# Fitting a nanobody to the mixed surface of a FeoA-like protein

A surface that mixes greasy and charged groups poses a chemical problem: a binder must cover the nonpolar atoms while replacing the hydrogen bonds that buried polar groups would otherwise make with water. The target here, a bacterial ferrous iron transporter FeoA-like domain-containing protein, presents such a surface across its strands and neighbouring helices.

Target sequence: MQMTMDELTVGQKGAVKAINAPKQLKRRLMDMGFTKGVGVEVVKMAPMGDPMEVSLRGYHLCLRKAEARAIELR

Starting nanobody sequence: QLQLVESGGGLVQAGGSLRLSCTASGSTGSMGWFRQGPGKEREFVAYIIFTFDSIYYADSVKGRFTISRDNAKNTLYLQMNSLKSEDTAVYYCAAQDNRPPPRLVWGKGTRVTVSS

Computed backbone of the complex, before any changes:
């Protein structure tokens, strides 16, 4: 079963398996800290469903659902 | 291109205070501070996520540092009080650009040295 980060709801956690995106987007997501094995959690979700606040590596970032769809979880 | 310009670094005695500033050239979704001490990995210090009005601090700086912003000036501040020698580092402003593609943008850094 293939799960992506955009499918998580608030409070759900996962671990990055792969980034499925074109080269530039993949590099940028990896530079933001989304690398294989990193634990991630959805902390908050905007009322309109986009963006989400996520936690990784001890810090927090905003992530759009289109970006989260590229992040495959274990 | 989003650009971040830091200022306010310098030499300060232990127990002293310093205020860092970071001005963004465009709209941002979040902004914050990371730092890298001598021989250490870059570490998170403080961050604001504007969409959710969320403010986060590293445990090592809670109660001593305060992050804030002036929306009219597009400027982020870090007020650093009760400085310790272990706060010595290059402090980097970081921000998420509101425009696609997704990216975390970094300033060039401003050095803070805390002497005993």
């Amino acid at each position: 079963m293939q799960m992506t980060m955009d499918e998580l709801t608030v409070g759900q956690k996962g671990a990055v398996k792969a980034i499925n995106a074109p080269k530039q987007l993949k590099r940028r997501l990896m530079d933001m800290g989304f690398t294989k094995g990193v634990g991630v959690e959805v902390v908050k979700m905007a009322p309109m469903g986009d963006p989400m606040e996520v936690s990784l590596r001890g810090y927090h970032l905003c992530l759009r659902k289109a970006e989260a769809r590229a992040i495959e979880l274990r | 291109q989003l650009q971040l310009v830091e200022s306010g670094g310098g030499l300060v005695q232990a127990g002293g205070s310093l205020r860092l500033s970071c001005t963004a050239s465009g709209s941002t979704g979040s902004m914050g501070w990371f730092r890298q001490g001598p021989g250490k990995e870059r570490e998170f210090v403080a961050y604001i996520i504007f969409t959710f009005d969320s403010i986060y601090y590293a445990d090592s700086v809670k109660g001593r540092f305060t992050i804030s912003r002036d929306n009219a000036k597009n400027t982020l501040y870090l007020q650093m009080n009760s400085l310790k020698s272990e706060d010595t580092a290059v402090y980097y402003c970081a921000a998420q650009d509101n425009r696609p593609p997704p990216r975390l943008v970094w300033g060039k850094g401003t050095r803070v040295t805390v002497s005993s």

All structures and outcomes here are computed predictions, and none reflects a measured affinity. Residues are numbered sequentially along each chain, not by an antibody scheme. Each trial mutates the incumbent, the best design so far, and is compared with it.

## 1. Q96Y

Q96Y, in the binder's third binding loop (CDR3), makes predicted binding far weaker. Gln96 lies against target Leu61 and Cys62 and hydrogen-bonds to the Cys62 backbone, whereas the tyrosine variant cannot be placed reliably. A slender amide probably reaches this strand in a way that a rigid ring cannot. Gln96 stays.

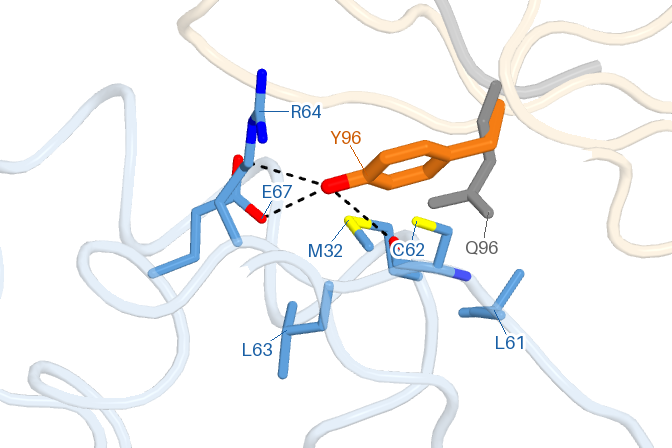
Q96Y near target Leu61 and Cys62, with the old side chain gray, the new one orange and target residues blue. Here and below, any dashes link polar atoms that lie close in one sampled model; a bond that most other predictions lack is treated as absent in the text.

## 2. P102E

With P102E, further along CDR3, the design ranks far worse and is set aside. Pro102 touches target Leu25 and Glu67, and with glutamate no dependable pose emerges. Repulsion from Glu67 is a plausible cause, since both side chains carry negative charge.

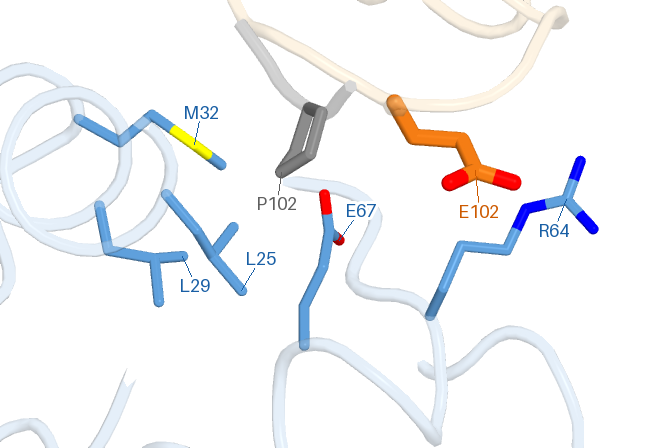
P102E with target Leu25, Arg64 and Glu67.

## 3. I49P and Y56P

Together, I49P and Y56P, in and beside CDR2, greatly reduce predicted binding. Binder Ile49 rests on target Glu53, His60 and Leu61, while binder Tyr56 contacts His60 and hydrogen-bonds to Glu53. The variant has no trustworthy placement. Proline lacks a backbone NH and may disrupt the binder's strands, but neither mutation can be blamed alone. Both are dropped.

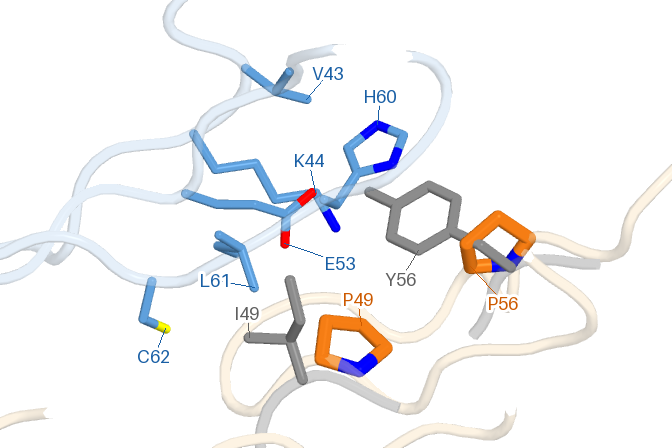
I49P and Y56P, laid onto the earlier design's pose, near target Glu53, His60 and Leu61.

## 4. P101S

P101S, in CDR3, makes predicted binding stronger. Pro101 leans against target Arg28, whereas Ser101 hydrogen-bonds to both Arg28 and Glu67. Binder Pro102 also gains contact with target Arg64. A hydroxyl can both donate and accept hydrogen bonds, which likely suits these oppositely charged helix residues. The variant becomes the incumbent.

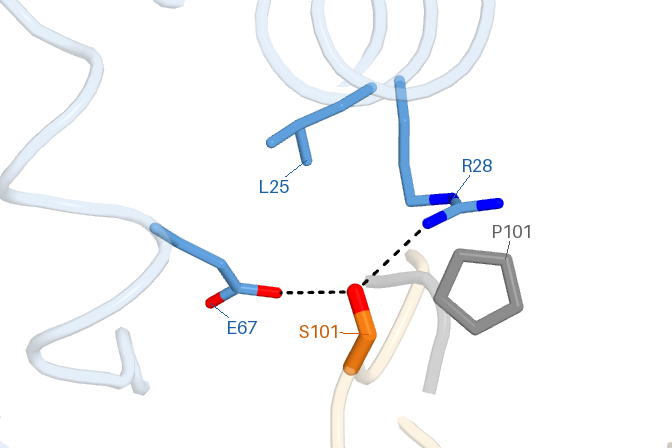
P101S with target Leu25, Arg28 and Glu67.

## 5. T51I

With T51I, in CDR2, the design ranks better, and the mutation is kept. Threonine and isoleucine both touch Pro51 in a target loop, so no new partner explains the gain. A wholly nonpolar side chain may simply be a better match for the proline ring.

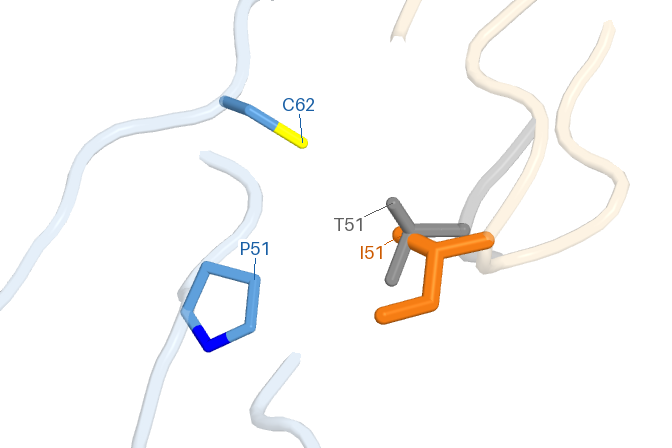
T51I beside target Pro51 and Cys62.

## 6. G29I

G29I, in CDR1, strengthens the modelled interaction. Gly29 makes no lasting contact with the target, but Ile29 reaches target Cys62. The added hydrocarbon probably helps bury this fairly nonpolar strand residue, bringing another binder loop into the interface. Ile29 joins Ile51 and Ser101 in the incumbent.

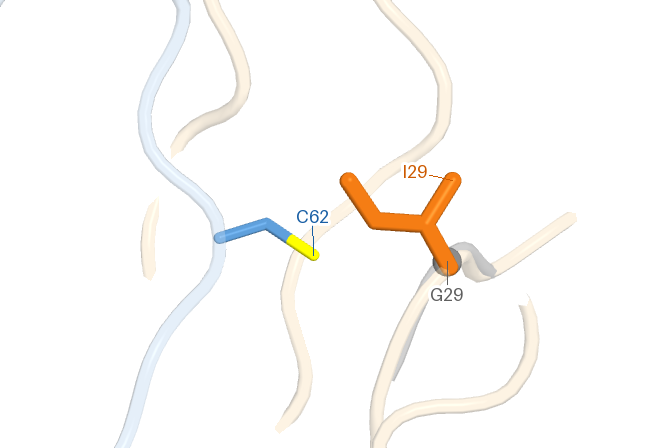
G29I beside target Cys62.

## 7. Y47K

Y47K, in the framework just before CDR2, leaves predicted binding much weaker. Tyr47 covers target Leu61, whereas Lys47 lies along target His60 and hydrogen-bonds to its backbone. The new bond apparently cannot make up for replacing an aromatic ring with a flexible, charged chain beside a leucine. Tyr47 is retained.

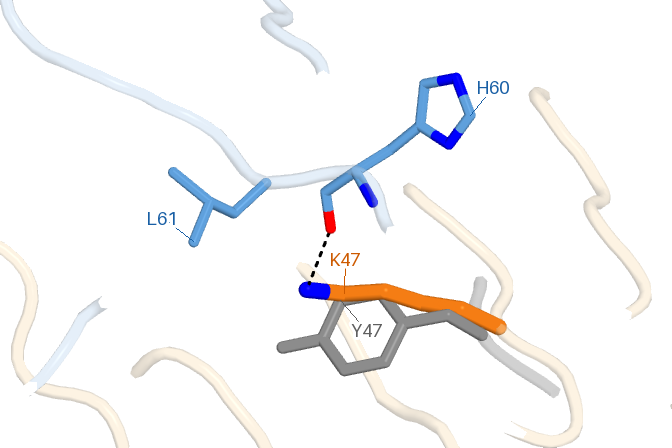
Y47K with target His60 and Leu61.

## 8. F52N

After F52N, in CDR2, predicted binding is essentially unchanged. Phe52 spreads over target Lys44, Met45, Ala46, Met52 and Glu53. Asn52 keeps the Lys44 contact and hydrogen-bonds to Glu53, while binder Ile49 and Ile51 pick up target Cys62 and Ala46, respectively. These gains may offset the lost ring. The incumbent keeps Phe52.

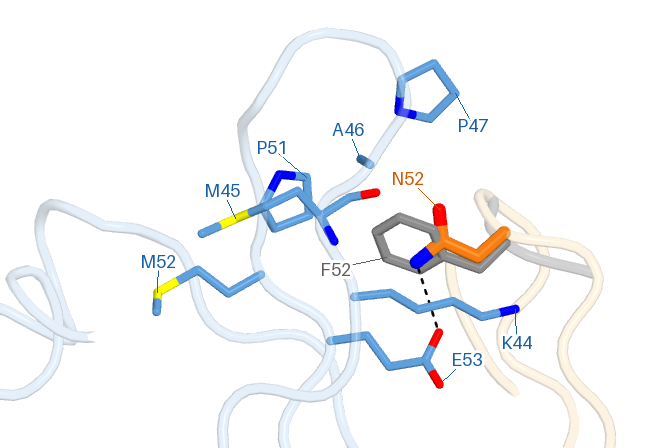
F52N among target Lys44, Met45, Ala46, Met52 and Glu53.

## 9. P100D and P102Y

The CDR3 pair P100D and P102Y improves predicted binding. Pro100 hydrogen-bonds through its backbone to target Arg64, whereas Asp100 forms a salt bridge with target Arg28. Pro102 touches just Arg64, while Tyr102 extends over target Pro51, Cys62, Leu63 and Arg64. Binder Phe52 also gains contact with Cys62.

Charge pairing, broader packing and a less constrained loop could all contribute, and this trial does not separate them. Both mutations enter the incumbent.

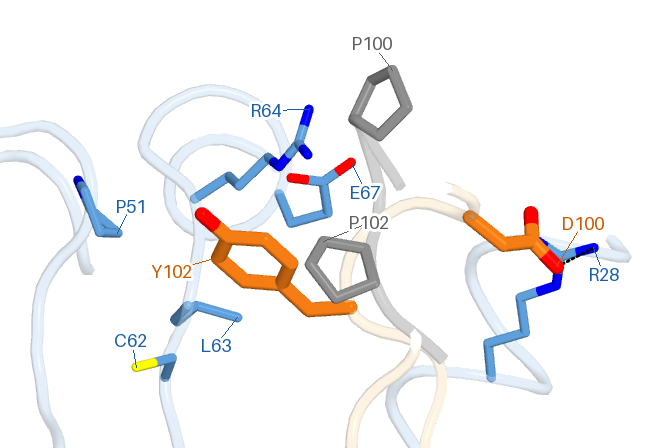
P100D and P102Y with target Arg28, Pro51, Cys62, Leu63 and Arg64.

## 10. I49Y

I49Y ranks far worse than the incumbent and is discarded. Binder Ile49 nestles among target Glu53, His60, Leu61 and Cys62, and the tyrosine variant finds no convincing pose. With the target's strands so close, there is probably too little room for an aromatic ring.

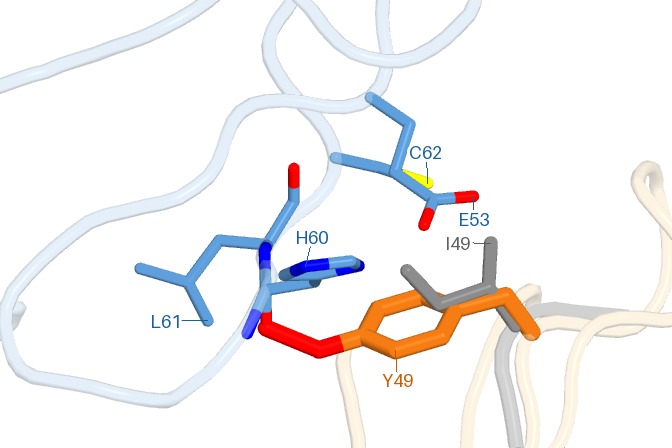
I49Y among target Glu53, His60, Leu61 and Cys62.

## 11. L104F

With L104F, late in CDR3, the modelled interaction gets weaker. Leu104 sits against Met32 on a target helix, but Phe104 only grazes it. Both side chains are hydrophobic, so the difference likely lies in shape: a larger residue need not make closer contact. Leu104 stays.

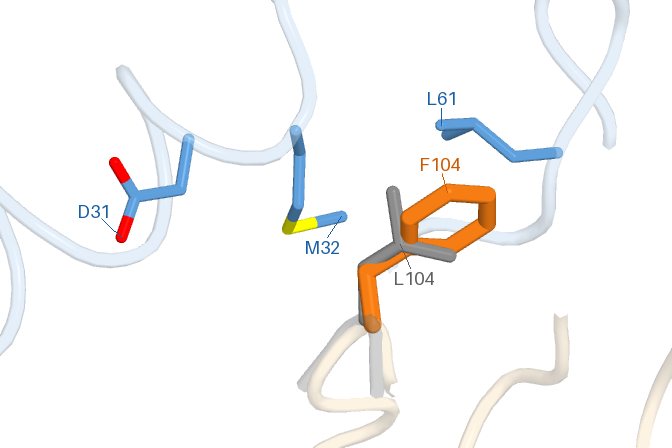
L104F near target Asp31, Met32 and Leu61.

## 12. R103Q

R103Q, in CDR3, ranks about level with the incumbent. Arg103 contacts target Arg28, putting positive charges close together, and Gln103 removes that repulsion along with most of the contact. Binder Ser101 gains a hydrogen bond to Arg28, but binder Asp100 loses its salt bridge. The effects may cancel, and Arg103 remains.

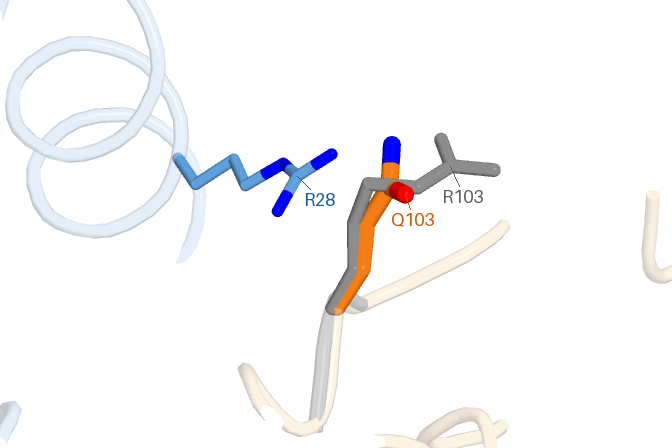
R103Q beside target Arg28.

## 13. Y102P

Y102P reduces predicted binding. Binder Tyr102's contacts with target Pro51, Cys62, Leu63 and Arg64 give way to a proline against Glu67. Binder Phe52 also loses Cys62, and the salt bridge from binder Asp100 to target Arg28 disappears. Because Asp100 is still present, this comparison isolates an advantage of tyrosine over proline in this loop. Tyr102 is kept.

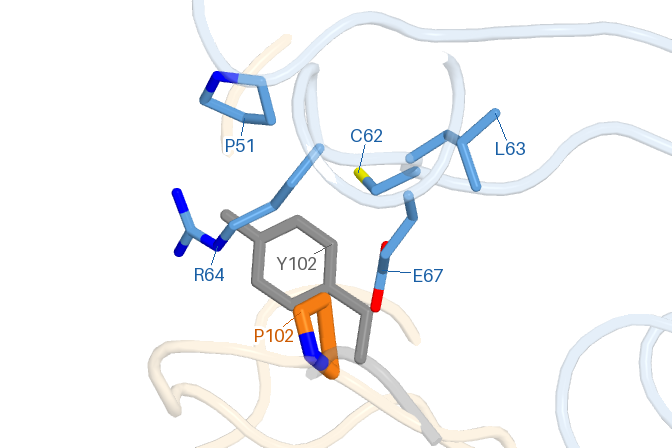
Y102P with target Pro51, Cys62, Leu63, Arg64 and Glu67.

## 14. Y102G

Y102G leaves predicted binding about the same. The ring's contacts vanish, but the Gly102 backbone hydrogen-bonds to target Glu67, and binder Ser101 bonds to target Arg64. Against that, binder Asp100 approaches the like-charged Glu67, and binder Phe52 and Leu104 lose target Cys62 and Met32, respectively.

The ring is thus dispensable, and proline's drawback may be its constrained backbone. Glutamate, tried in the starting design, is flexible too but presumably brings an unsuitable charge. The incumbent retains Tyr102.

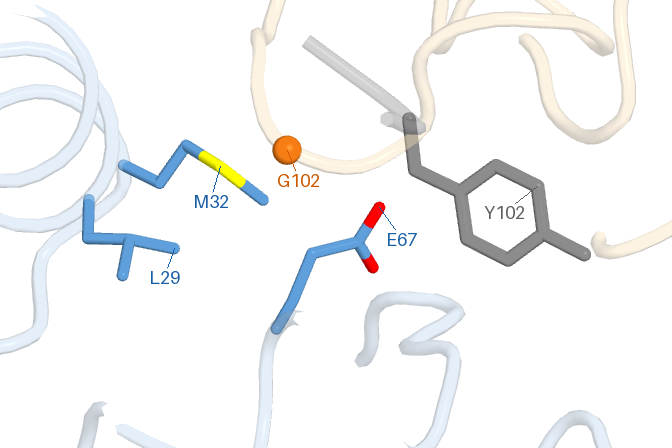
Y102G, with the old binder laid onto the new pose, near target Leu29, Met32 and Glu67.

## 15. I49S

I49S makes no appreciable difference to the ranking. Where Ile49 meets target Glu53, His60, Leu61 and Cys62, Ser49 merely brushes Glu53 and Cys62. Neighbours may compensate, as binder Tyr47 gains target His60 and binder Phe52 gains target Pro51. Set beside I49Y, this suggests that the position tolerates shrinking far better than growing. Ile49 stays.

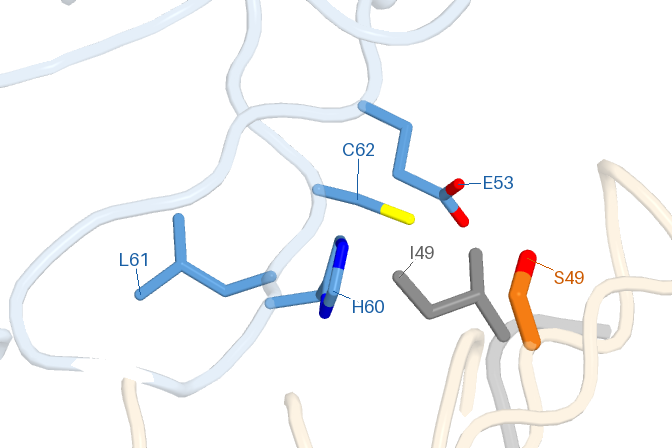
I49S among target Glu53, His60, Leu61 and Cys62.

## 16. Q96V

With Q96V, the modelled interaction gets far weaker. Binder Gln96 contacts target Leu61 and bonds to the Cys62 backbone, while the valine variant's placement is uncertain. Since a smaller replacement fares badly, as the larger tyrosine does, glutamine's reach and hydrogen-bonding amide seem to matter more than bulk. Gln96 is retained.

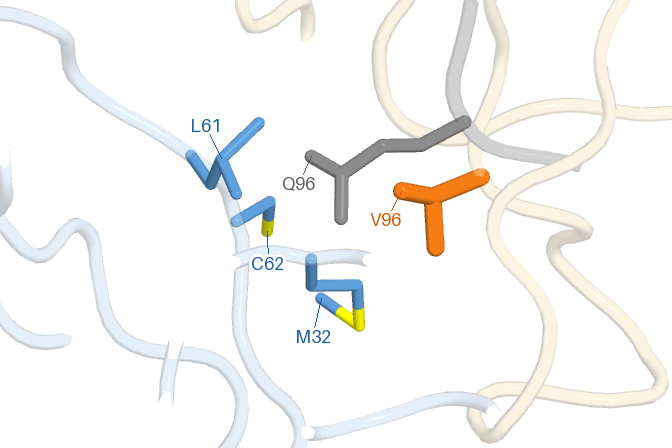
Q96V near target Met32, Leu61 and Cys62.

## 17. R103Q and L104V

Combining R103Q and L104V weakens predicted binding, and neither is adopted. Gln103 scarcely reaches target Arg28, and binder Asp100 again loses its salt bridge. Val104 still touches target Met32, as leucine does. Because R103Q alone is neutral, suspicion falls on the shorter valine or on the combination, though the contacts do not show why.

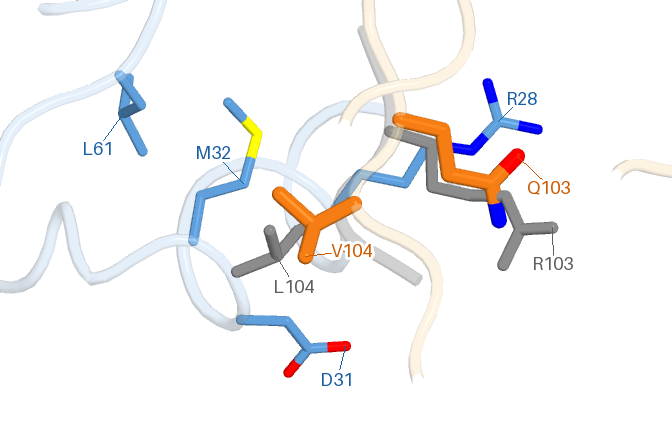
R103Q and L104V with target Arg28, Asp31 and Met32.

## 18. S54W and Y56N

S54W and Y56N, around the end of CDR2, together rank far worse. Ser54 hydrogen-bonds to target Lys44 and Glu53, whereas Trp54 lies over Glu53, Tyr59 and His60 and bonds to His60. Asn56 loses Tyr56's packing and its bond to Glu53, with no steady contact in return. Binder Phe52 gains target Pro51.

Dismantling the polar network around Glu53 probably outweighs the added packing, although each mutation's share is unknown. The incumbent stands.

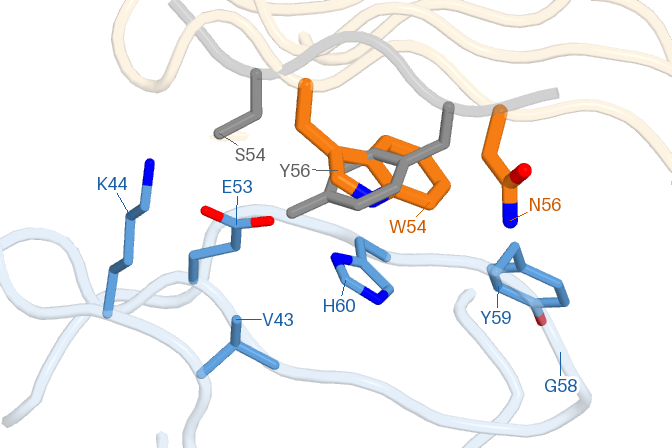
S54W and Y56N near target Lys44, Glu53, Tyr59 and His60.

## 19. S54Y and R103V

Pairing S54Y with R103V sharply reduces predicted binding. Tyr54 only skims target Lys44 and lacks serine's hydrogen bonds, while Val103 keeps contact with target Arg28. Target Leu61 gains binder Leu104 but loses binder Ile49, and binder Phe52 parts from target Met52 and Cys62. Bulk at position 54 may displace CDR2, but a cost from valine cannot be excluded. Neither mutation is kept.

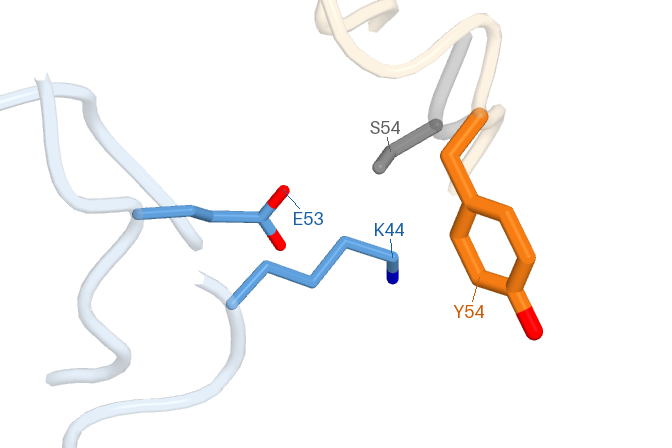
S54Y beside target Lys44 and Glu53.

## The final design and what this target wants

The best design overall is the incumbent from trial 9. It carries G29I, T51I, P100D, P101S and P102Y, ranks far better than the start, and has a confidently predicted interface.

Final sequence: QLQLVESGGGLVQAGGSLRLSCTASGSTISMGWFRQGPGKEREFVAYIIFIFDSIYYADSVKGRFTISRDNAKNTLYLQMNSLKSEDTAVYYCAAQDNRDSYRLVWGKGTRVTVSS

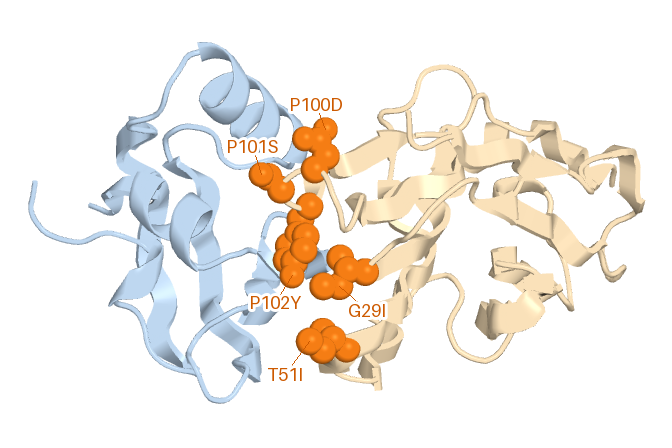
The whole final complex, with the target pale blue, the binder pale orange and side chains that differ from the start as orange spheres.

Along the target strand from Tyr59 to Cys62, the predictions favor nonpolar cover combined with a hydrogen bond from binder Gln96 to the backbone. The cover comes from an aromatic residue at binder position 47 and an aliphatic one at 29, with isoleucine or the smaller serine fitting at 49. Binder Phe34 and Phe44 meet target Tyr59, though neither is varied.

Around CDR2, they favor nonpolar Ile51 against target Pro51, and the hydroxyl-bearing Ser54 and Tyr56 at the charged patch of target Lys44 and Glu53, although the evidence for those two comes only from paired mutations. Binder position 52 accepts either phenylalanine's packing or asparagine's hydrogen bond.

Toward the target's helices, they favor a small polar residue at 101 near Glu67, tyrosine or glycine at 102, and leucine at 104 against Met32. Binder Asp100 complements target Arg28, but its separate benefit is untested, and position 103 takes arginine or glutamine about equally.

The predictions argue against tyrosine or valine at binder position 96, lysine at 47, a large ring at 49, glutamate or proline at 102, and phenylalanine at 104. Less certainly, they also disfavor bulky rings at 54, losing Tyr56, prolines at 49 and 56, and valine at 104.